The target is a polyketide cyclase/dehydrase from Alphaproteobacteria.

Target sequence: MPTNLETLVHIAAPAIAVFARLDDQTRLGAHMERPSPMMGGGRMTFEFDGRRGQAIGSHIKMGGSAFGISLYVDEVVTEREPPRRKAWETVGHPRLLVVGAYRMGFDITPVAGGSDLRVWIAYNLPPGLLGRWLGPFLAPFYAKWCVGQMARDAATYFAQSHSL

Starting minibinder sequence: GRELSEEEMVAIVRAMLRAFKRENPGEVVYFKIDVEGLKVEVRFDENGSVDEEEFIEAFRRALRLYRSR

The predicted pose of the binder on its target:
Amino acid sequence: MPTNLETLVHIAAPAIAVFARLDDQTRLGAHMERPSPMMGGGRMTFEFDGRRGQAIGSHIKMGGSAFGISLYVDEVVTEREPPRRKAWETVGHPRLLVVGAYRMGFDITPVAGGSDLRVWIAYNLPPGLLGRWLGPFLAPFYAKWCVGQMARDAATYFAQSHSL
Amino acid sequence: GRELSEEEMVAIVRAMLRAFKRENPGEVVYFKIDVEGLKVEVRFDENGSVDEEEFIEAFRRALRLYRSR
């Protein structure tokens, strides 16, 4: 059974603006493109198909490294309902360090003063020895970091934009 | 592909715990980990403290119990 984690943040912006920002997968995953201690100083880069992750069935591919280990994942967009929600999931056999196959997404709820953003992940542990040992101990930290960074990057962006 | 040694795995665990604390200051989180019947609870409090050495020792113990079978 997959493990589920989520984070919730209020954003002082309308849902349509929040969705437009997050629908660009390079902005949503910017924390993966920056060298990061959570990745042992490694990073990942994106390769898109012609729809650039902005249509159901569009693929988002990422390759790179963490802790000196080569990584690769292919994702497909499975749900996209602007301005409310988007979801994507791994296809094939991801080569990742602490998580295996996963689904991810976000939901945006209009509220007074802006929007409530929920960023979520449902992940499985990797197969083999990585899944038995590194996964159980590290996947919760990694997953929490991922959804947290996505939510915080969005909140920071919109906070800076309205501060004038 | 290659197999990671115990010390290589411990180094990754330690590095990621330290990185998480740096990137999530003040985050309060609670995880329960169950590996082969070994149960470990991890709590970050508002000061970002985790007993890193207890966590790493739990990890080493889990690896050694598995290998001793």

All structures and outcomes here are computed, so they are plausible expectations that no measurement has checked.

The first design makes the change F31Q in the binder's first strand, where the phenylalanine rests against the target's P140 and F141. Computed binding stays about level, and the starting sequence remains the incumbent. Glutamine keeps both contacts and adds a hydrogen bond to the backbone of target F137, while binder N24 loses its bond to target R152. An aromatic ring appears dispensable here if the replacement covers the same surface.

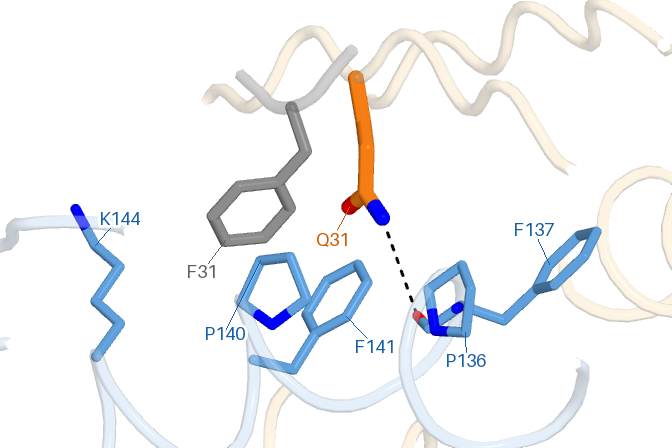
F31Q near target F137, P140 and F141, with the old side chain gray, the new one orange and target residues blue. The close-ups each come from a single predicted structure, whose polar contacts are dashed; only those that persist from model to model count as bonds in the text.

Next comes V29L+Y66T. V29, on the first strand, touches target K144, and Y66, on the second helix, lies against target W133. The result is a large predicted gain, and this design becomes the incumbent. Leucine reaches target P140 and F141 as well as K144, while threonine contacts R132 and W133 and hydrogen bonds to the latter. Fuller hydrophobic coverage and the new bond could both help, and their shares cannot be separated.

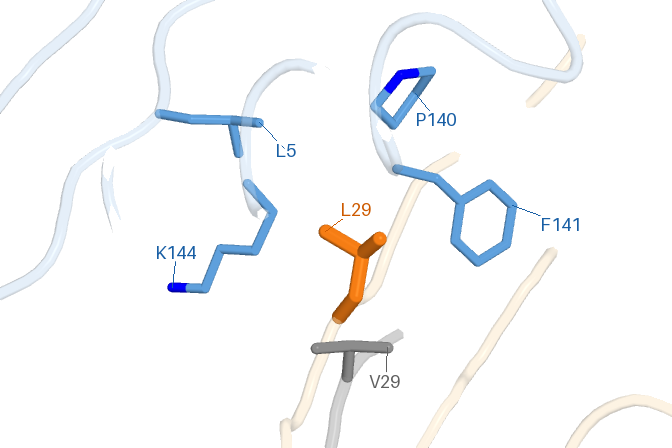
V29L with target L5, P140, F141 and K144.

E27S+L63D alters a loop glutamate that forms a salt bridge with target R152 and a second-helix leucine that touches target W133. The design underperforms badly in silico. Serine has no lasting contact with the target, and aspartate stays against W133. Losing the charge pair may be costly, as may placing a carboxylate against an aromatic face.

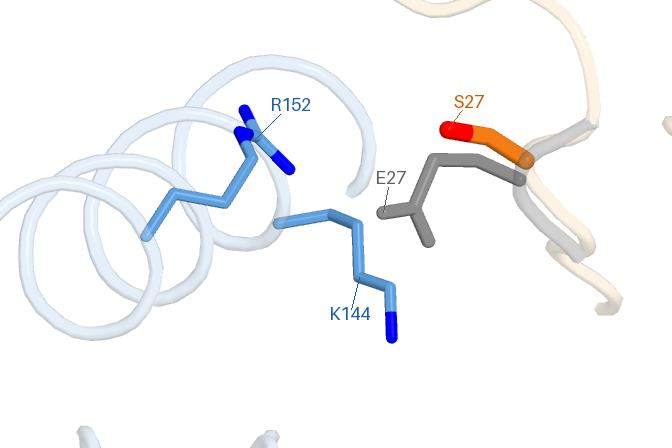
E27S with target K144 and R152.

In E23K+F59A, the first-helix glutamate being replaced hydrogen bonds to target W145, and the second-helix phenylalanine sits against target W133, L134 and F137. Computed binding goes down sharply, and the model cannot place the binder reliably. Lysine cannot accept a hydrogen bond from tryptophan, and alanine leaves little to fill a hydrophobic site, so either could be responsible.

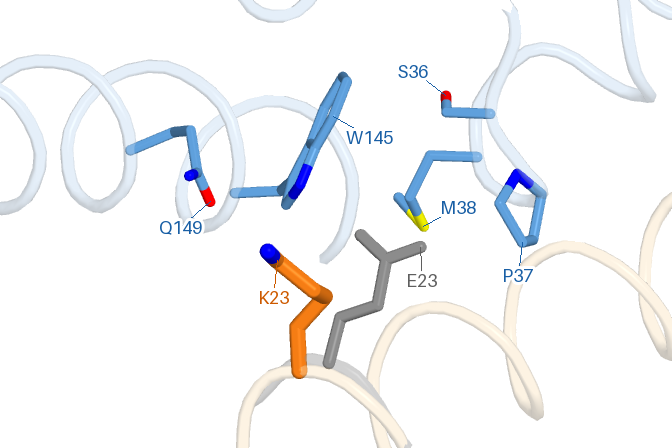
E23K with target P37, M38, W145 and Q149.

F59L alone changes the ring that meets target W133, L134 and F137. It is predicted to impair binding severely, leaving no trustworthy binding arrangement. Since leucine is also hydrophobic, the site probably needs the size and flat shape of phenylalanine.

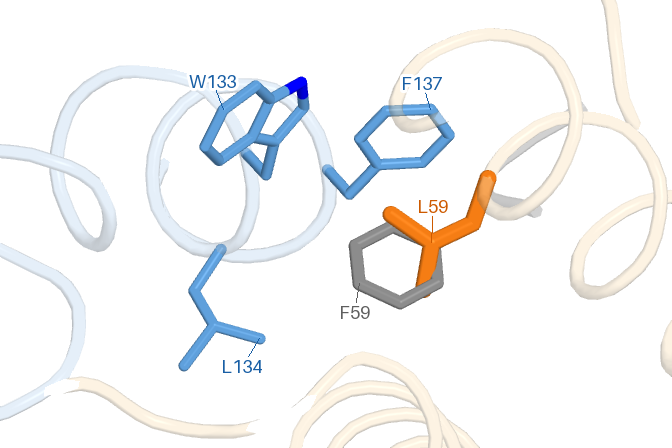
F59L with target W133, L134 and F137.

M9S+F59L pairs that substitution with one in the first helix, where M9 touches target W133 and L134, as F59 does. The predicted loss is large, and the binder's placement is again uncertain. F59L suffices for such a result, so little can be learned about serine at position 9.

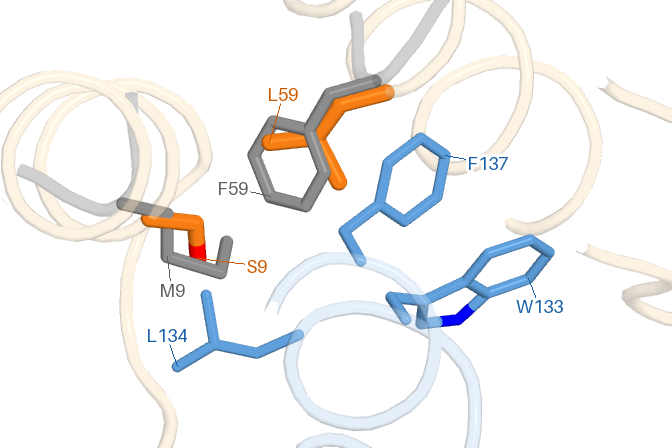
F59L and M9S with target W133, L134 and F137.

R22W+E23F puts aromatic rings at neighboring positions in the first helix, where R22 grazes target P37 and E23 hydrogen bonds to target W145. The design falls far below the incumbent in silico, without a dependable model of the complex. Phenylalanine cannot keep the hydrogen bond, and the bulky rings may crowd the target loop around P37.

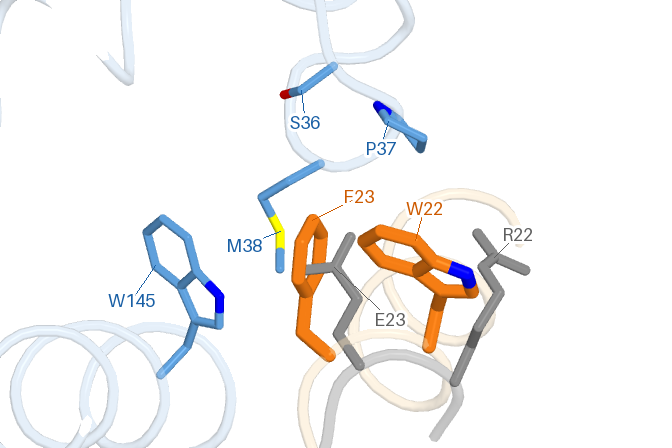
E23F and R22W with target S36, P37, M38 and W145.

A58Y enlarges a second-helix alanine that only just reaches target F137. Computed binding goes up, and the change is carried forward. Tyrosine makes full contact with F137, probably covering aromatic surface that a methyl group leaves exposed.

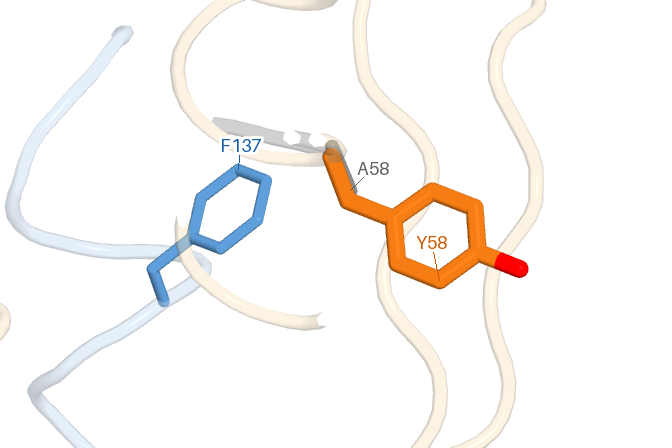
A58Y with target F137.

L17A shortens a first-helix leucine that leans on target F141. A large predicted loss follows. Alanine still touches F141, but contacts disappear elsewhere: binder A15 with target F67, binder L29 with target L5, and binder I33 with target P136. The spread of these effects suggests that leucine also holds the binder's helix and strand in position.

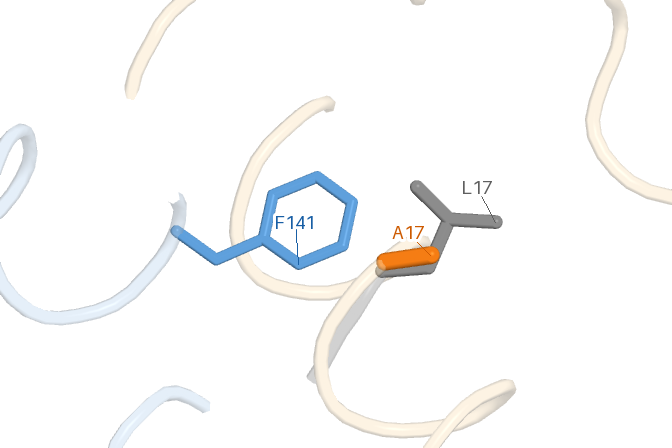
L17A with target F141.

A19M+Y58Q changes a first-helix alanine lying against target P37 and M38, along with the tyrosine on target F137. The pair is predicted to impair binding greatly. Methionine keeps the alanine's partners, but glutamine hardly reaches F137. Binder F20 also loses target M38, although binder M16 gains target V98. Giving up the ring at 58 plausibly hurts, and the larger residue at 19 may displace the target loop.

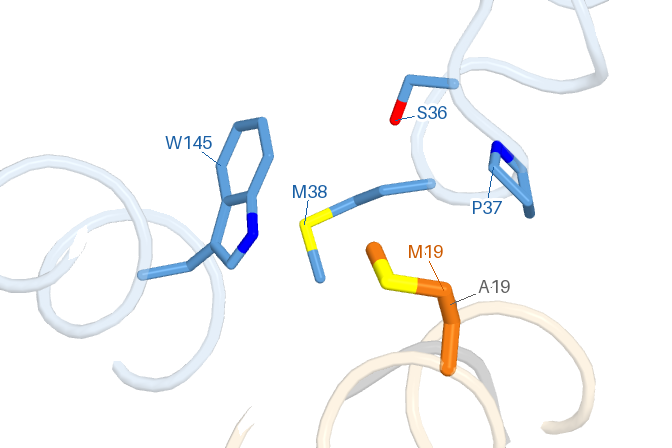
A19M with target S36, P37, M38 and W145.

E27V+F59R replaces the glutamate paired with target R152 and the phenylalanine against target W133, L134 and F137. Computed binding drops steeply, and no convincing complex emerges. Arginine brings charge to a hydrophobic site that does not tolerate even leucine, while valine cannot form the salt bridge.

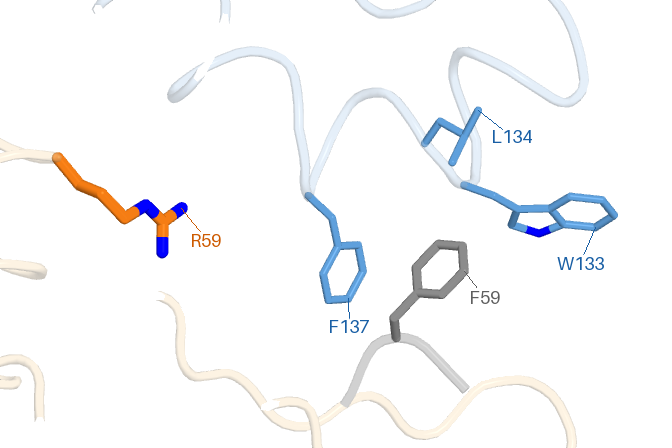
F59R, laid onto the earlier design's pose, with target W133, L134 and F137.

In A15V+F31A, the first-helix alanine touches target F67, and the strand phenylalanine covers target P140 and F141. This design underperforms by a wide margin in silico. Valine keeps F67, but alanine at 31 retains only P140. Binder M16 and F20 both lose target M38, and the bridge from binder E27 to target R152 breaks. Since glutamine keeps F141 and is tolerated, position 31 may need length more than aromaticity, though A15V could share the blame.

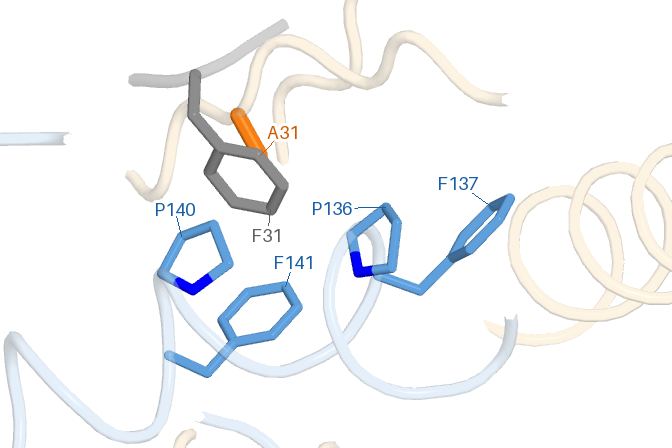
F31A with target P136, F137, P140 and F141.

Y58H exchanges the ring against target F137 for a smaller, more polar one. Predicted binding is essentially unchanged, and the incumbent keeps its tyrosine. Histidine maintains the contact, and binder R67 picks up target W133. A flat ring seems to matter more here than the tyrosine hydroxyl.

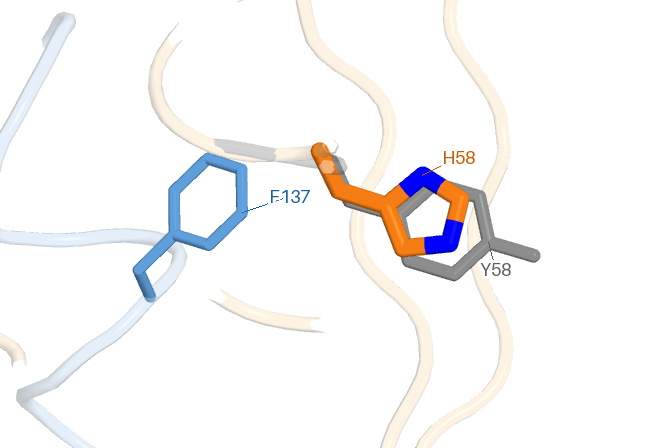
Y58H with target F137.

M9Q+L38W changes the methionine touching target W133 and L134 and a second-strand leucine with no persistent target contact. The design outperforms the incumbent in silico and takes its place. Glutamine keeps only L134, and the new tryptophan does not engage the target steadily either. However, binder E3 and L4 now meet target L130, with L4 forming a backbone-to-backbone hydrogen bond. This anchoring of the N-terminus may outweigh the contacts lost between binder V35 and target P136 and between binder L63 and target W133. Which change brings it about is unresolved.

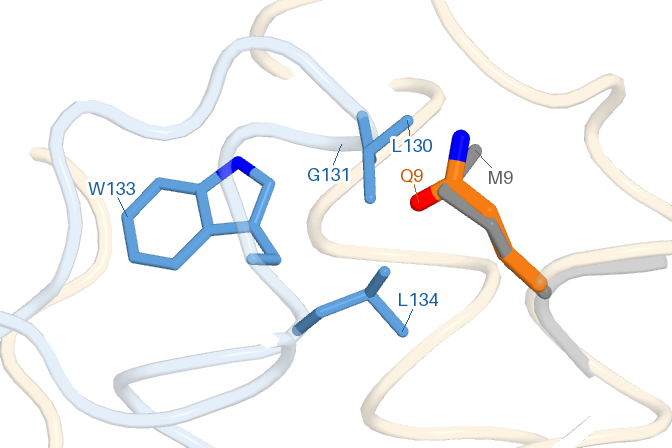
M9Q with target L130, G131, W133 and L134.

L29M+V35A alters two first-strand residues, the leucine against target P140, F141 and K144 and the valine against target W133. Computed binding goes down a long way. Both replacements keep those partners, and binder A62 and L63 make new interactions with W133, but binder E27 loses its bridge to target R152. That loss or a looser fit may contribute, though the contacts do not account well for so large a drop.

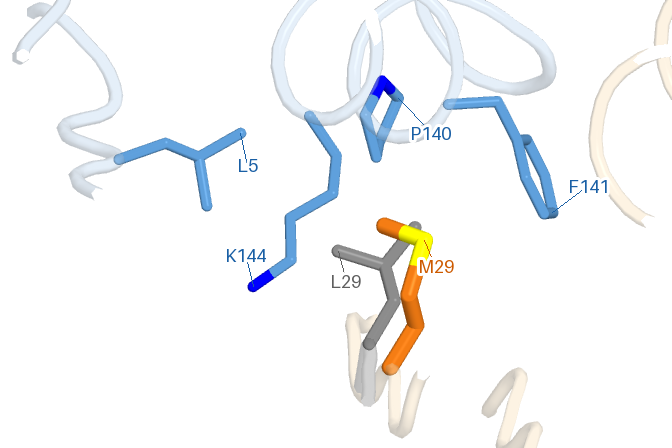
L29M with target L5, P140, F141 and K144.

Q9L+E23S replaces the glutamine on target L134 and the glutamate that touches target P37 and hydrogen bonds to W145. It brings a large predicted loss. Leucine reaches both W133 and L134, but binder E3 and L4 let go of target L130. Serine gives up P37 and W145, and position 23 instead bonds to target R152 through a backbone group. Extra hydrophobic contact apparently does not compensate for the polar interactions lost at both ends of the first helix.

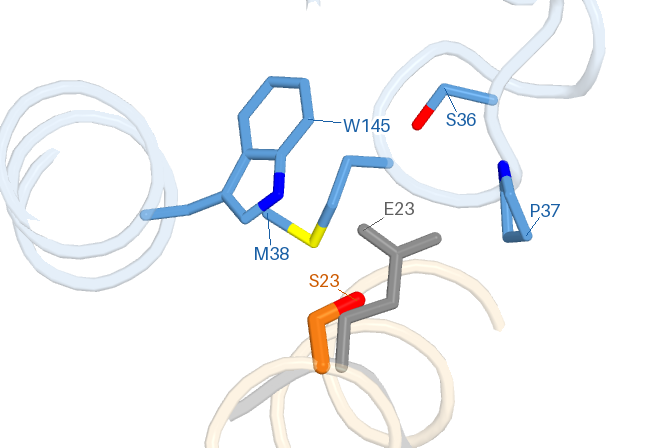
E23S with target S36, P37, M38 and W145.

V13I+F20R falls within the first helix, where V13 touches target L138 and F20 nestles among target M38, F141, K144 and W145. Predicted binding is much weaker, and the model finds no reliable placement. Arginine is the likelier cause, since it brings positive charge into a largely hydrophobic pocket beside a lysine, but the milder V13I is not tested alone.

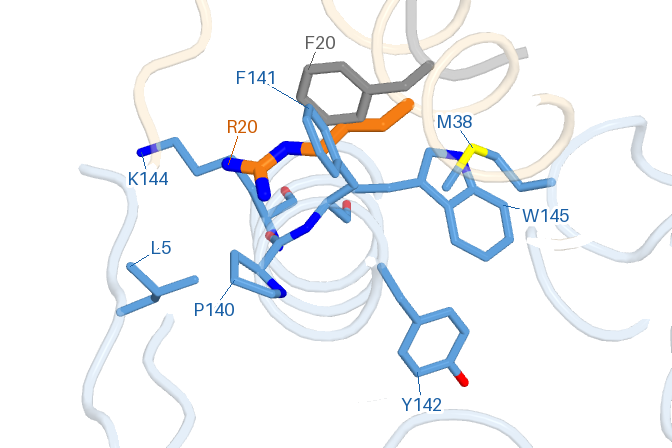
F20R, laid onto the earlier design's pose, with target M38, F141, K144 and W145.

L29M+D34I changes the leucine against target P140, F141 and K144 and a first-strand aspartate that brushes target W133. The design underperforms in silico. Methionine keeps the same partners, and isoleucine remains marginal to W133. Binder E3 loses target L130, while binder L4 and I12 gain target I69 and L134, respectively. The contacts offer no clear explanation. Both designs with M29 fare worse, hinting that branched leucine fits better, but each carries a second change.

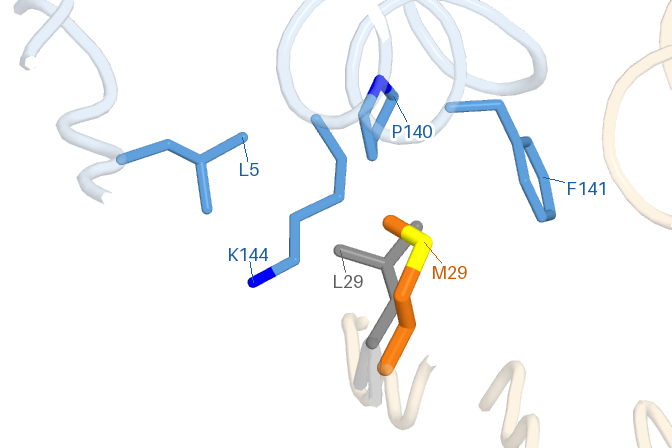
L29M with target L5, P140, F141 and K144.

The best design overall is the start with M9Q+V29L+L38W+A58Y+Y66T. Its computed binding is far better than that of the starting sequence, and its interface is modelled with confidence.

Final sequence: GRELSEEEQVAIVRAMLRAFKRENPGEVLYFKIDVEGWKVEVRFDENGSVDEEEFIEYFRRALRLTRSR

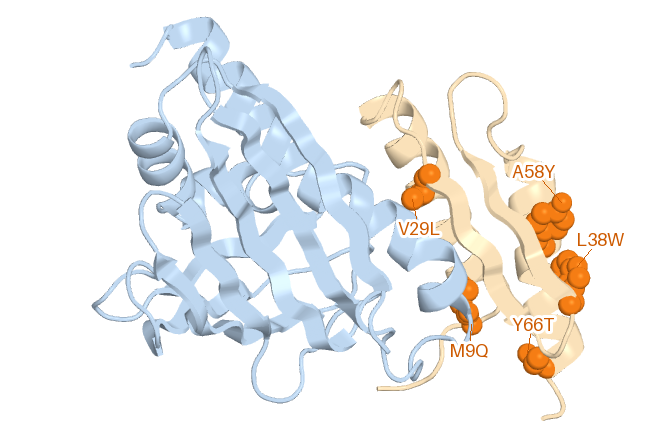
The final complex, with the target pale blue, the binder pale orange and side chains that differ from the start as orange spheres.

The predictions favor a binder that covers the target's hydrophobic helical surface from W133 to W145. Single changes give the firmest guidance: phenylalanine at binder position 59 against target W133, L134 and F137, leucine at 17 against F141, and a ring such as tyrosine or histidine at 58 against F137. Position 31 accepts phenylalanine or glutamine, both long enough to reach target F141. Paired changes support, less directly, phenylalanine at 20 in the pocket by target M38 and W145, leucine at 29 over P140, F141 and K144, and threonine at 66 bonding to W133.

Around this core, the models favor glutamate at binder position 23 for target W145, glutamate at 27 for target K144 and R152, and an N-terminus held against target L130, as seen with glutamine at 9 and tryptophan at 38 together. They argue against shrinking binder L17 or F59 and, more tentatively, against placing charge at 20, 59 or 63, removing either glutamate, or enlarging A15 and A19, which already touch the target's loops.